Scientist: The target is an ester cyclase from Sinomonas mesophila: MTVEDVRRLDEDGVAAWDSHDPDRFVGMFADGFEFRESSLPEPLTTTDQVREYMNSWFTAFPDLHVAATDRVISDDSVAGEIEFTGTHTGPLTAGGQQIPATGKSVRSTAAYLFHVKDGKISSFSARPDTMDLMMQLGIMGSPSAGQ

The starting design is a 69-residue minibinder: MSLLEELKENAKHMTAKELAEAFHEIMKELEASGDPEELEEFWAFFEEALQEYRRKRKKKKKKKKKKKK

Folding the sequences together gives this model.
């Protein structure tokens, strides 16, 4: 693939999240893919698992918006960061905890890295800034930093 | 020296392709080792490296504008 082809794939992925379209996103994945997210104990390896993961975010933030901010793109990989916004009106699973709706609005980030093989995503890794998100939701306790 | 330490020392001199490939290779190693502290350190550096790469790209664009004159 060219760098331009990989850039279009990345733009499609961001658009799938921003439009709340899990089928669009999972359609980008190669057979035998791995999807990792830093809070998950094991990689997701089926499209149903990835669809369920995405829908958990859309349940927590029904008005979720996603946009890329920084990207480094090669002919077979993307390293990037997205910014997301939303209002926490449904249950959220973060840091191994289920967090009831807080009603708070957030603007936070997630880092992501994916590799492309034969025009499809073969591996995808993501790390939401969970500490920042929890602080914005008001569920992170005292900021006794360094303790 | 770990792969992450090598990346931290060399990232300023890498192209976009080299940086993206290095991130991918390091992620594969960290997933195999399962060291959560090193993985968190990787993601922190990842974000810093993306910002530095953007800053270098802006400098290159300014240099190209001067050469065209």
């Amino acid at each position: 693939m060219t760098v331009e082809d990989v850039r279009r794939l990345d733009e499609d992925g961001v658009a799938a999240w921003d439009s709340h379209d899990p089928d669009r996103f999972v359609g980008m994945f190669a057979d035998g893919f791995e999807f990792r997210e830093s809070s998950l104990p094991e990689p997701l390896t089926t499209t149903d698992q990835v669809r369920e993961y995405m829908n958990s975010w859309f349940t927590a933030f029904p008005d979720l918006h996603v946009a890329a901010t920084d990207r480094v793109i090669s002919d077979d990989s993307v390293a990037g960061e997205i910014e997301f916004t939303g209002t926490h009106t449904g249950p959220l699973t973060a840091g191994g905890q289920q967090i009831p709706a807080t009603g708070k609005s957030v603007r936070s980030t997630a880092a992501y890295l994916f590799h492309v093989k034969d025009g499809k995503i073969s591996s995808f890794s993501a790390r939401p800034d969970t500490m920042d998100l929890m602080m914005q939701l008001g569920i992170m306790g005292s900021p006794s930093a360094g303790q | 020296m770990s792969l992450l330490e090598e990346l931290k020392e060399n990232a300023k001199h890498m192209t976009a392709k080299e940086l993206a490939e290095a991130f991918h290779e390091i992620m594969k190693e960290l997933e195999a080792s399962g060291d959560p502290e090193e993985l968190e350190e990787f993601w922190a550096f990842f974000e810093e490296a993306l910002q530095e790469y953007r800053r270098k790209r802006k400098k290159k664009k300014k240099k190209k504008k001067k050469k065209k004159k």

How does it sit?

Colleague: All structures and changes in binding here are computed, not measured. The binder lays its second and third helices across the target's strands. Its Ala16, Leu19, Ala20, Leu50 and Tyr53 surround target Val72, while Phe23, Met27, Trp43 and Phe46 cover the patch formed by target Ala79, Ala111 and Leu113. Salt bridges line the edges.

Scientist: Binder Ala16 rests on target Val72, and Arg57 grazes target Arg71. What does Ala16Lys + Arg57Trp do?

Colleague: It ranks far worse, with no reliable pose. Lysine may crowd Val72, but either substitution could be responsible.

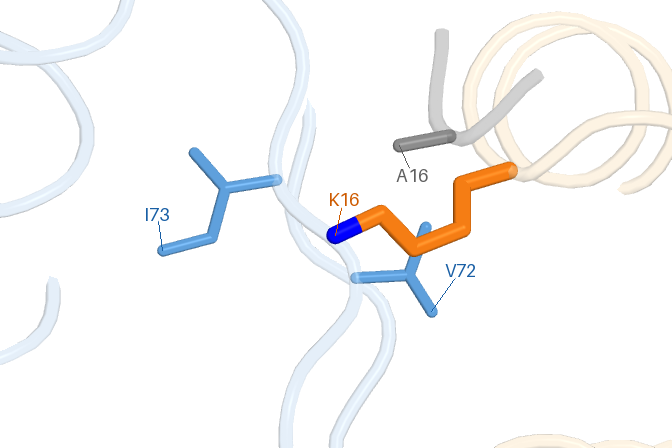
Ala16Lys near target Val72 and Ile73, with the old side chain gray, the new one orange and target residues blue. Only one of the repeated predictions is pictured each time, with dashes for its possible hydrogen bonds; the text follows the consensus of the predictions, so the two can differ.

Scientist: And Glu40Leu, where the glutamate pairs with target Arg127?

Colleague: That is predicted to diminish binding sharply. No convincing pose remains, perhaps because a greasy side chain suits this charged edge poorly.

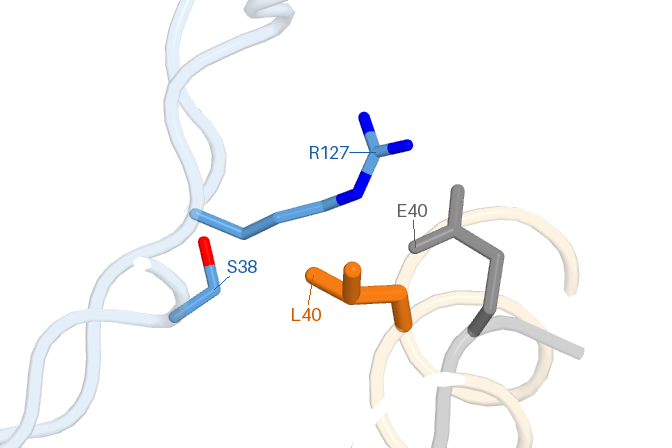
Glu40Leu overlaid on the earlier pose, with target Ser38 and Arg127.

Scientist: Binder Phe46 lies against target Ala79, Gly80 and Ala111. How does Phe46Met fare?

Colleague: It ranks better and becomes the running best. Methionine keeps only Ala79, but binder Ala20, Phe42 and Leu50 gain contacts with target Ile73, Leu113 and Arg71, respectively. A slimmer, flexible side chain may let the helices settle more closely.

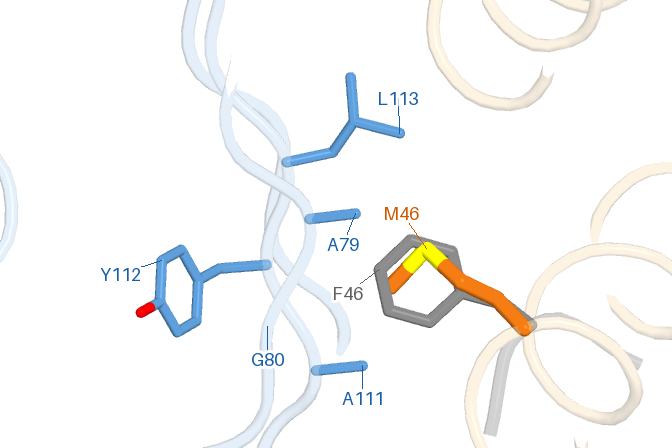
Phe46Met with target Ala79, Gly80 and Ala111.

Scientist: What about Glu21Lys + Gln51Arg? Glu21 touches target Ser74 near the acidic Asp75 and Asp76, and Gln51 barely reaches target Asp70 and Glu81.

Colleague: The calculation favors the pair, and both are carried forward. Lys21 forms salt bridges with Asp75 and Asp76, Arg51 forms one with Glu81, and binder Ala20 adds a backbone hydrogen bond to target Ser77. Better charge matching probably helps, though the credit can't be divided.

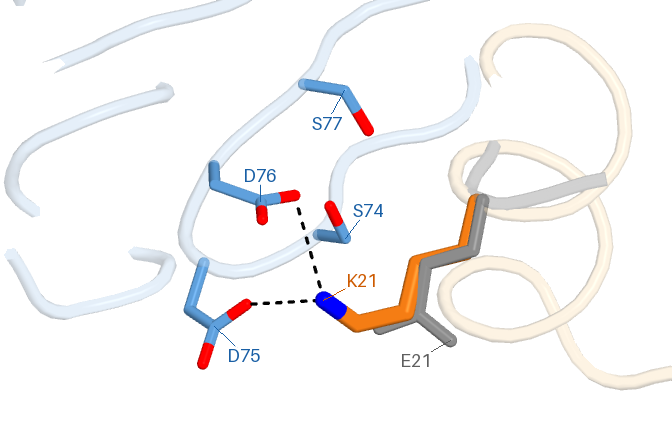
Glu21Lys with target Ser74, Asp75 and Asp76.

Scientist: Take Lys17Glu + Met27Leu + Pro36Lys. Lys17 now touches target Val3 and Ser74, Met27 touches target Leu113, and Pro36 has no lasting partner.

Colleague: This variant scores above the running best and replaces it. Leu27 stays on Leu113, joined by binder His24, and Lys36 makes no stable contact. Glu17 keeps Ser74 but sits near the like-charged Asp75, so the contacts don't readily explain the gain.

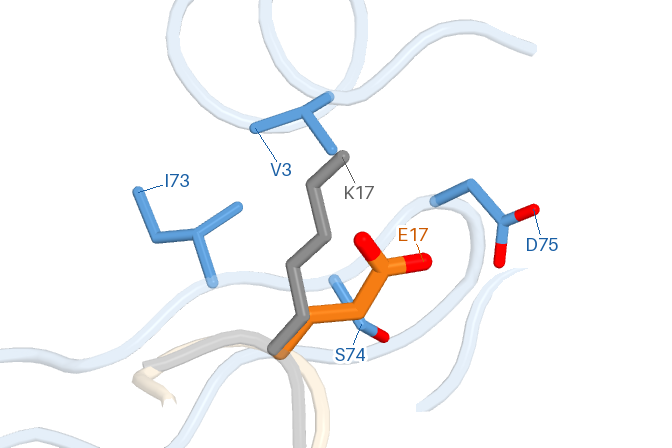
Lys17Glu with target Val3, Ser74 and Asp75.

Scientist: Then Glu17Ala + Ala20Met? Glu17 is on target Ser74, and Ala20 nestles against target Val72 and Ile73, bonded to Ser77.

Colleague: It scores far below the running best. Ala17 loses contact. Met20 reaches target Val78 and Ala79 but lacks the backbone bond, while binder Ala16, Leu19 and Lys21 all lose packing. The extra bulk may prop the helix away.

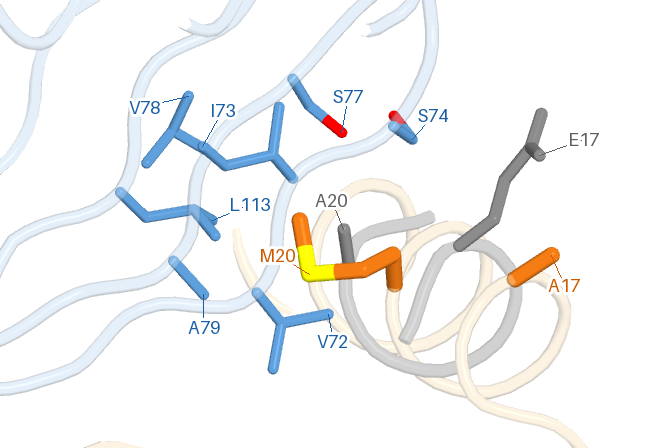
Glu17Ala + Ala20Met with target Val72, Ser74, Ser77 and Ala79.

Scientist: Ala20His + Leu50Ser changes that same alanine, plus the leucine covering target Arg71, Val72, Ala79 and Gly80. What happens?

Colleague: The calculation strongly disfavors it and finds no dependable pose. Histidine may not fit, and serine probably leaves a hydrophobic patch uncovered.

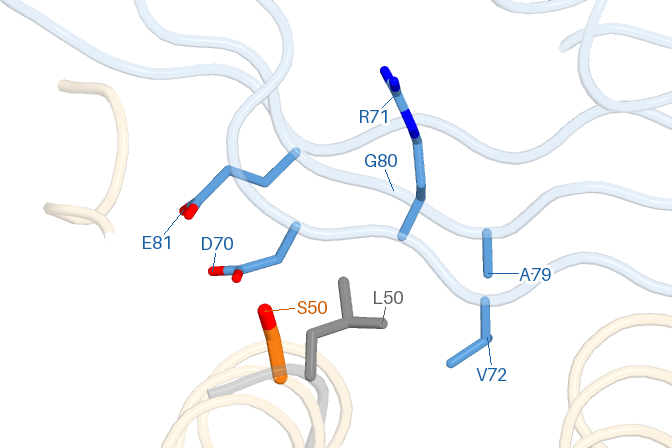
Leu50Ser overlaid on the earlier pose, with target Arg71, Val72, Ala79 and Gly80.

Scientist: How about Glu40Asp, shortening the partner of target Arg127?

Colleague: It is predicted to be harmless, ranking about level, and the running best stays. Asp40 holds no steady contact, so the salt bridge itself seems dispensable. Leucine's problem may have been its hydrophobicity.

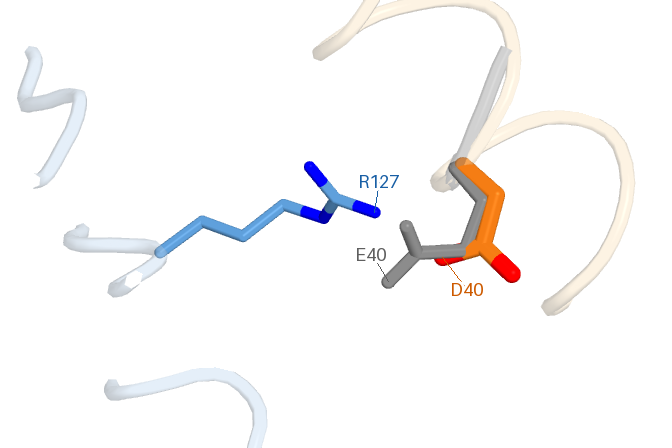
Glu40Asp with target Arg127.

Scientist: And Ala16Met + Lys21Phe? Ala16 touches target Val72, and Lys21 pairs with target Asp75 and Asp76.

Colleague: The prediction is very harmful, with no trustworthy pose. Phenylalanine cannot pair with the acidic loop, and methionine may be too large beside Val72.

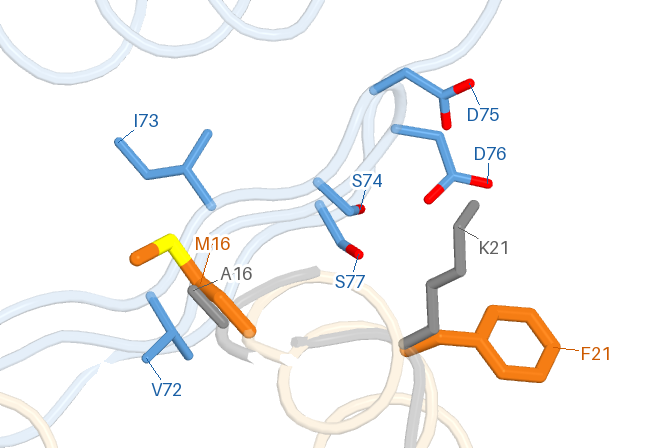
Ala16Met + Lys21Phe with target Val72, Asp75 and Asp76.

Scientist: What of Ala16Ile + Met46His, at the contacts with target Val72 and Ala79?

Colleague: That ranks far worse, and the binder cannot be placed confidently. Isoleucine adds branched bulk and histidine brings polarity to a nonpolar patch, either of which might disrupt packing.

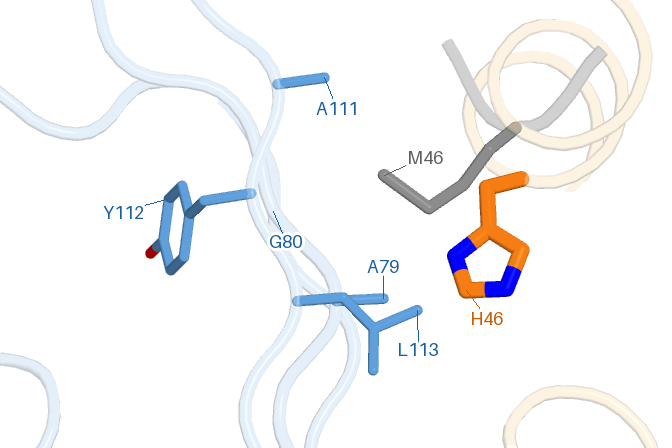
Met46His overlaid on the earlier pose, with target Ala79, Ala111 and Leu113.

Scientist: Consider Glu17Gln + Ala20Ile + Phe23Arg + Glu31Ala. Glu17 and Ala20 sit along target residues 72 to 77, Phe23 covers target Val72 and Ala79, and Glu31 bonds with target Arg36 and Ser125.

Colleague: Predicted binding drops steeply, and the binder adopts a different pose. Arg23 pairs with target Asp70, Gln17 and Ile20 have no steady partners, and Ala31 just brushes target Ser74. A charge in the hydrophobic center could drive that shift, though it isn't tested alone.

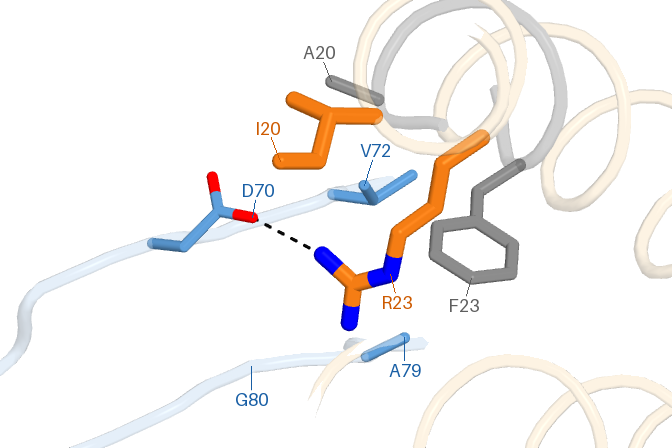
Phe23Arg and Ala20Ile, with the old binder overlaid on the new pose, near target Asp70, Val72 and Ala79.

Scientist: How does Ala16Leu + Glu17Thr + Glu40Tyr compare? The old residues meet target Val72, Ser74 and Arg127, respectively.

Colleague: It scores far lower, without a credible pose. That fits both crowding at position 16 and a preference for an acid at 40.

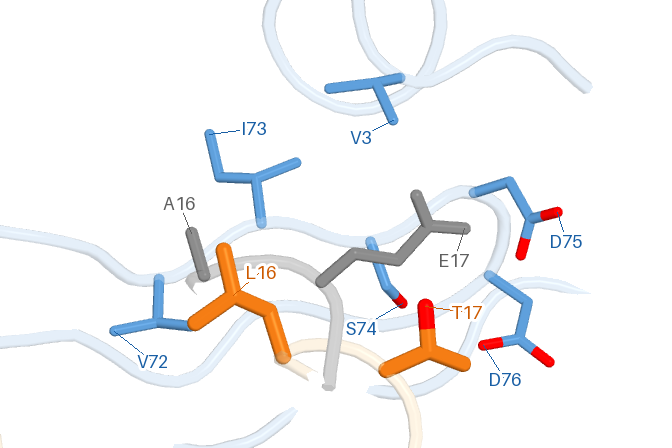
Ala16Leu and Glu17Thr with target Val72, Ser74 and Asp75.

Scientist: And Phe23Leu + Glu31Asp + Trp43Leu + Glu47Asp? Phe23 covers target Val72 and Ala79, and Glu31 holds Arg36 and Ser125. Trp43 spans target Ala111, Tyr112 and Ser125 through Arg127, while Glu47 touches Ala111 near Glu81.

Colleague: This is heavily disfavored by the calculation, and no pose is convincing. All four side chains shrink, and losing two aromatic rings plausibly hollows out the interface.

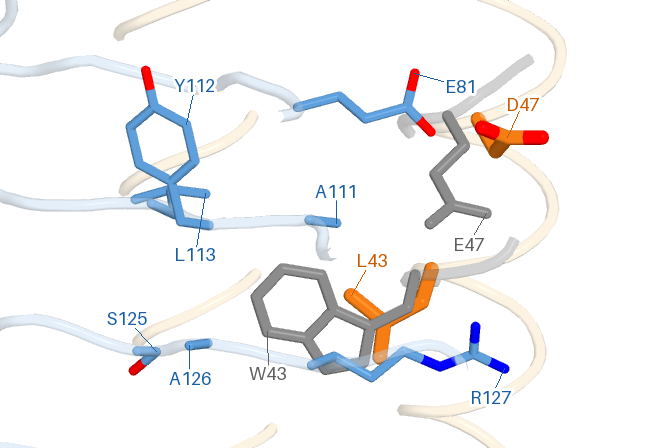
Trp43Leu and Glu47Asp overlaid on the earlier pose, with target Glu81, Ala111 and Arg127.

Scientist: What about Phe23Tyr + Leu27Met, with Phe23 on target Val72 and Ala79, and Leu27 on Leu113?

Colleague: It ranks far below the running best, with no reliable placement. Earlier designs accommodate Met27, so suspicion falls on burying tyrosine's hydroxyl, though that remains an inference.

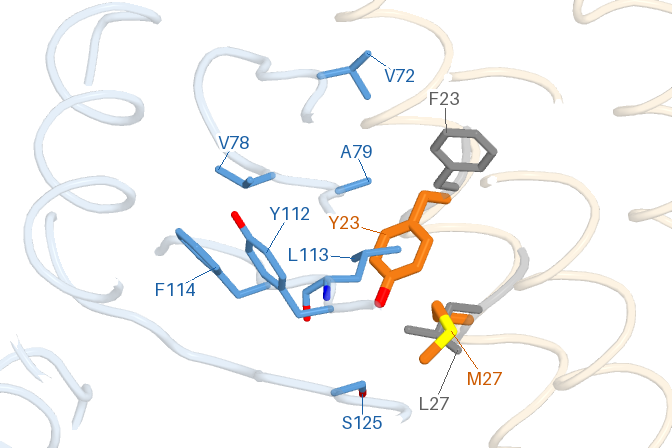
Phe23Tyr + Leu27Met overlaid on the earlier pose, with target Val72, Ala79 and Leu113.

Scientist: Binder Leu19 rests on target Val72, and Glu40 pairs with Arg127. What does Leu19Met + Glu40Ile give?

Colleague: A large predicted loss of binding, and no dependable pose. Isoleucine echoes the leucine result at 40, so little can be concluded about Met19.

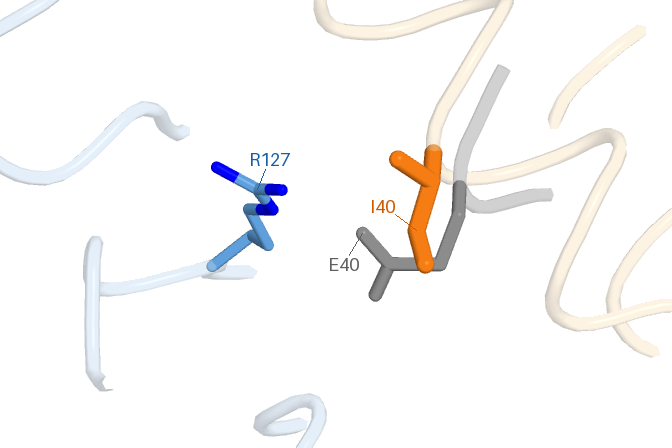
Glu40Ile overlaid on the earlier pose, with target Arg127.

Scientist: And Trp43Tyr + Tyr53Met? Trp43 stretches from target Ala111 to Arg127, and Tyr53 touches Val72.

Colleague: It scores about the same and isn't kept. Tyr43 contacts target Ala111, Leu113 and Arg127, and Met53 stays on Val72. Binder Met46 gains Leu113, while His24 loses it and Leu50 loses Ala79. Another aromatic ring apparently serves at 43.

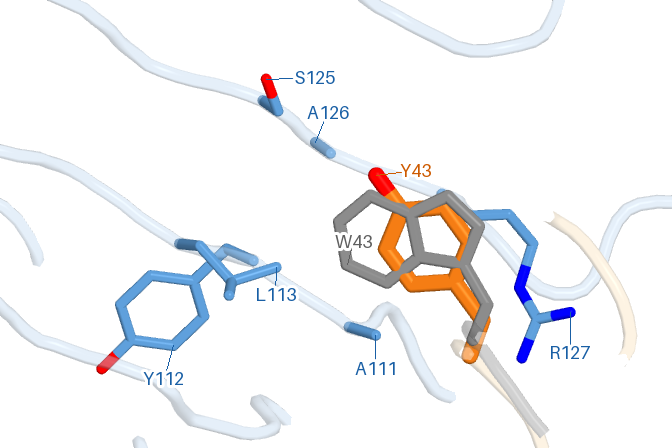
Trp43Tyr with target Ala111, Leu113 and Arg127.

Scientist: How about His24Tyr + Glu40Asp + Glu47Val + Tyr53Arg? His24 touches target Leu113 and hydrogen-bonds to His115, Glu40 pairs with Arg127, Glu47 touches Ala111 near Glu81, and Tyr53 lies on Val72.

Colleague: These are predicted to boost binding, and all four are kept. Tyr24 packs against Leu113 and His115 without the hydrogen bond, Asp40 pairs with Arg127, and Arg53 stays on Val72. Val47 makes little contact but removes a negative charge near Glu81, which may help. Binder Lys28 bonds to target Ser123, and Arg57 takes over the salt bridge to target Asp70 from Arg54, which now makes a backbone hydrogen bond there. No single substitution can be credited.

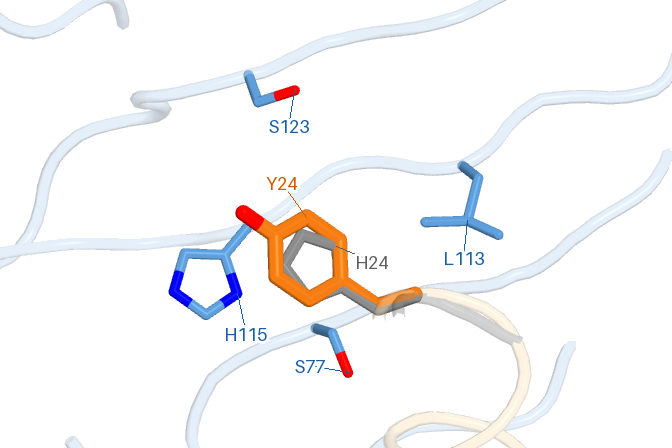
His24Tyr with target Leu113 and His115.

Scientist: Which design is best overall?

Colleague: That last variant, which ranks far better than the start and has a confidently predicted interface: MSLLEELKENAKHMTAEELAKAFYEILKELEASGDKEELDEFWAFMVEALRERRRKRKKKKKKKKKKKK

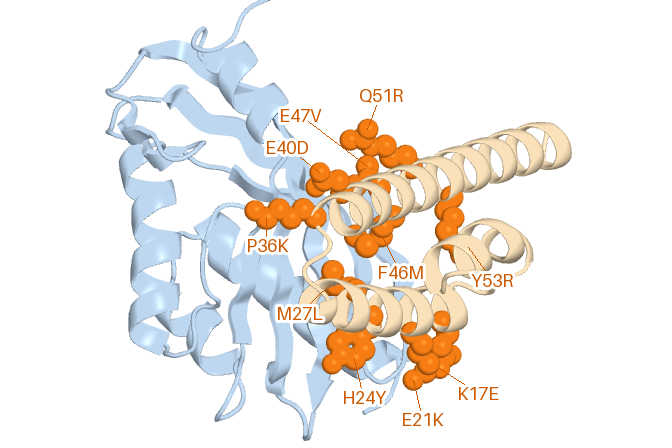
The final complex, with the target pale blue, the binder pale orange and side chains that differ from the start as orange spheres.

Scientist: So what does this target want from a binder?

Colleague: The predictions favor a close-fitting hydrophobic center over target Val72, Ala79, Ala111 and Leu113. On the binder, that means Phe23, leucines at 19, 27 and 50, flexible Met46, and tryptophan or tyrosine at 43. Alanine seems to suit 16 and 20, since every variant enlarging either ranks far worse, although always alongside other substitutions.

Around the edge, they favor complementary charges: Lys21 for target Asp75 and Asp76, Arg51 for Glu81, Arg57 for Asp70, Glu31 for Arg36, and either acid at 40 near Arg127. They argue against hydrophobic residues at 40 and, less directly, against bulk at 16 and 20 or polar groups at 23, 46 and 50.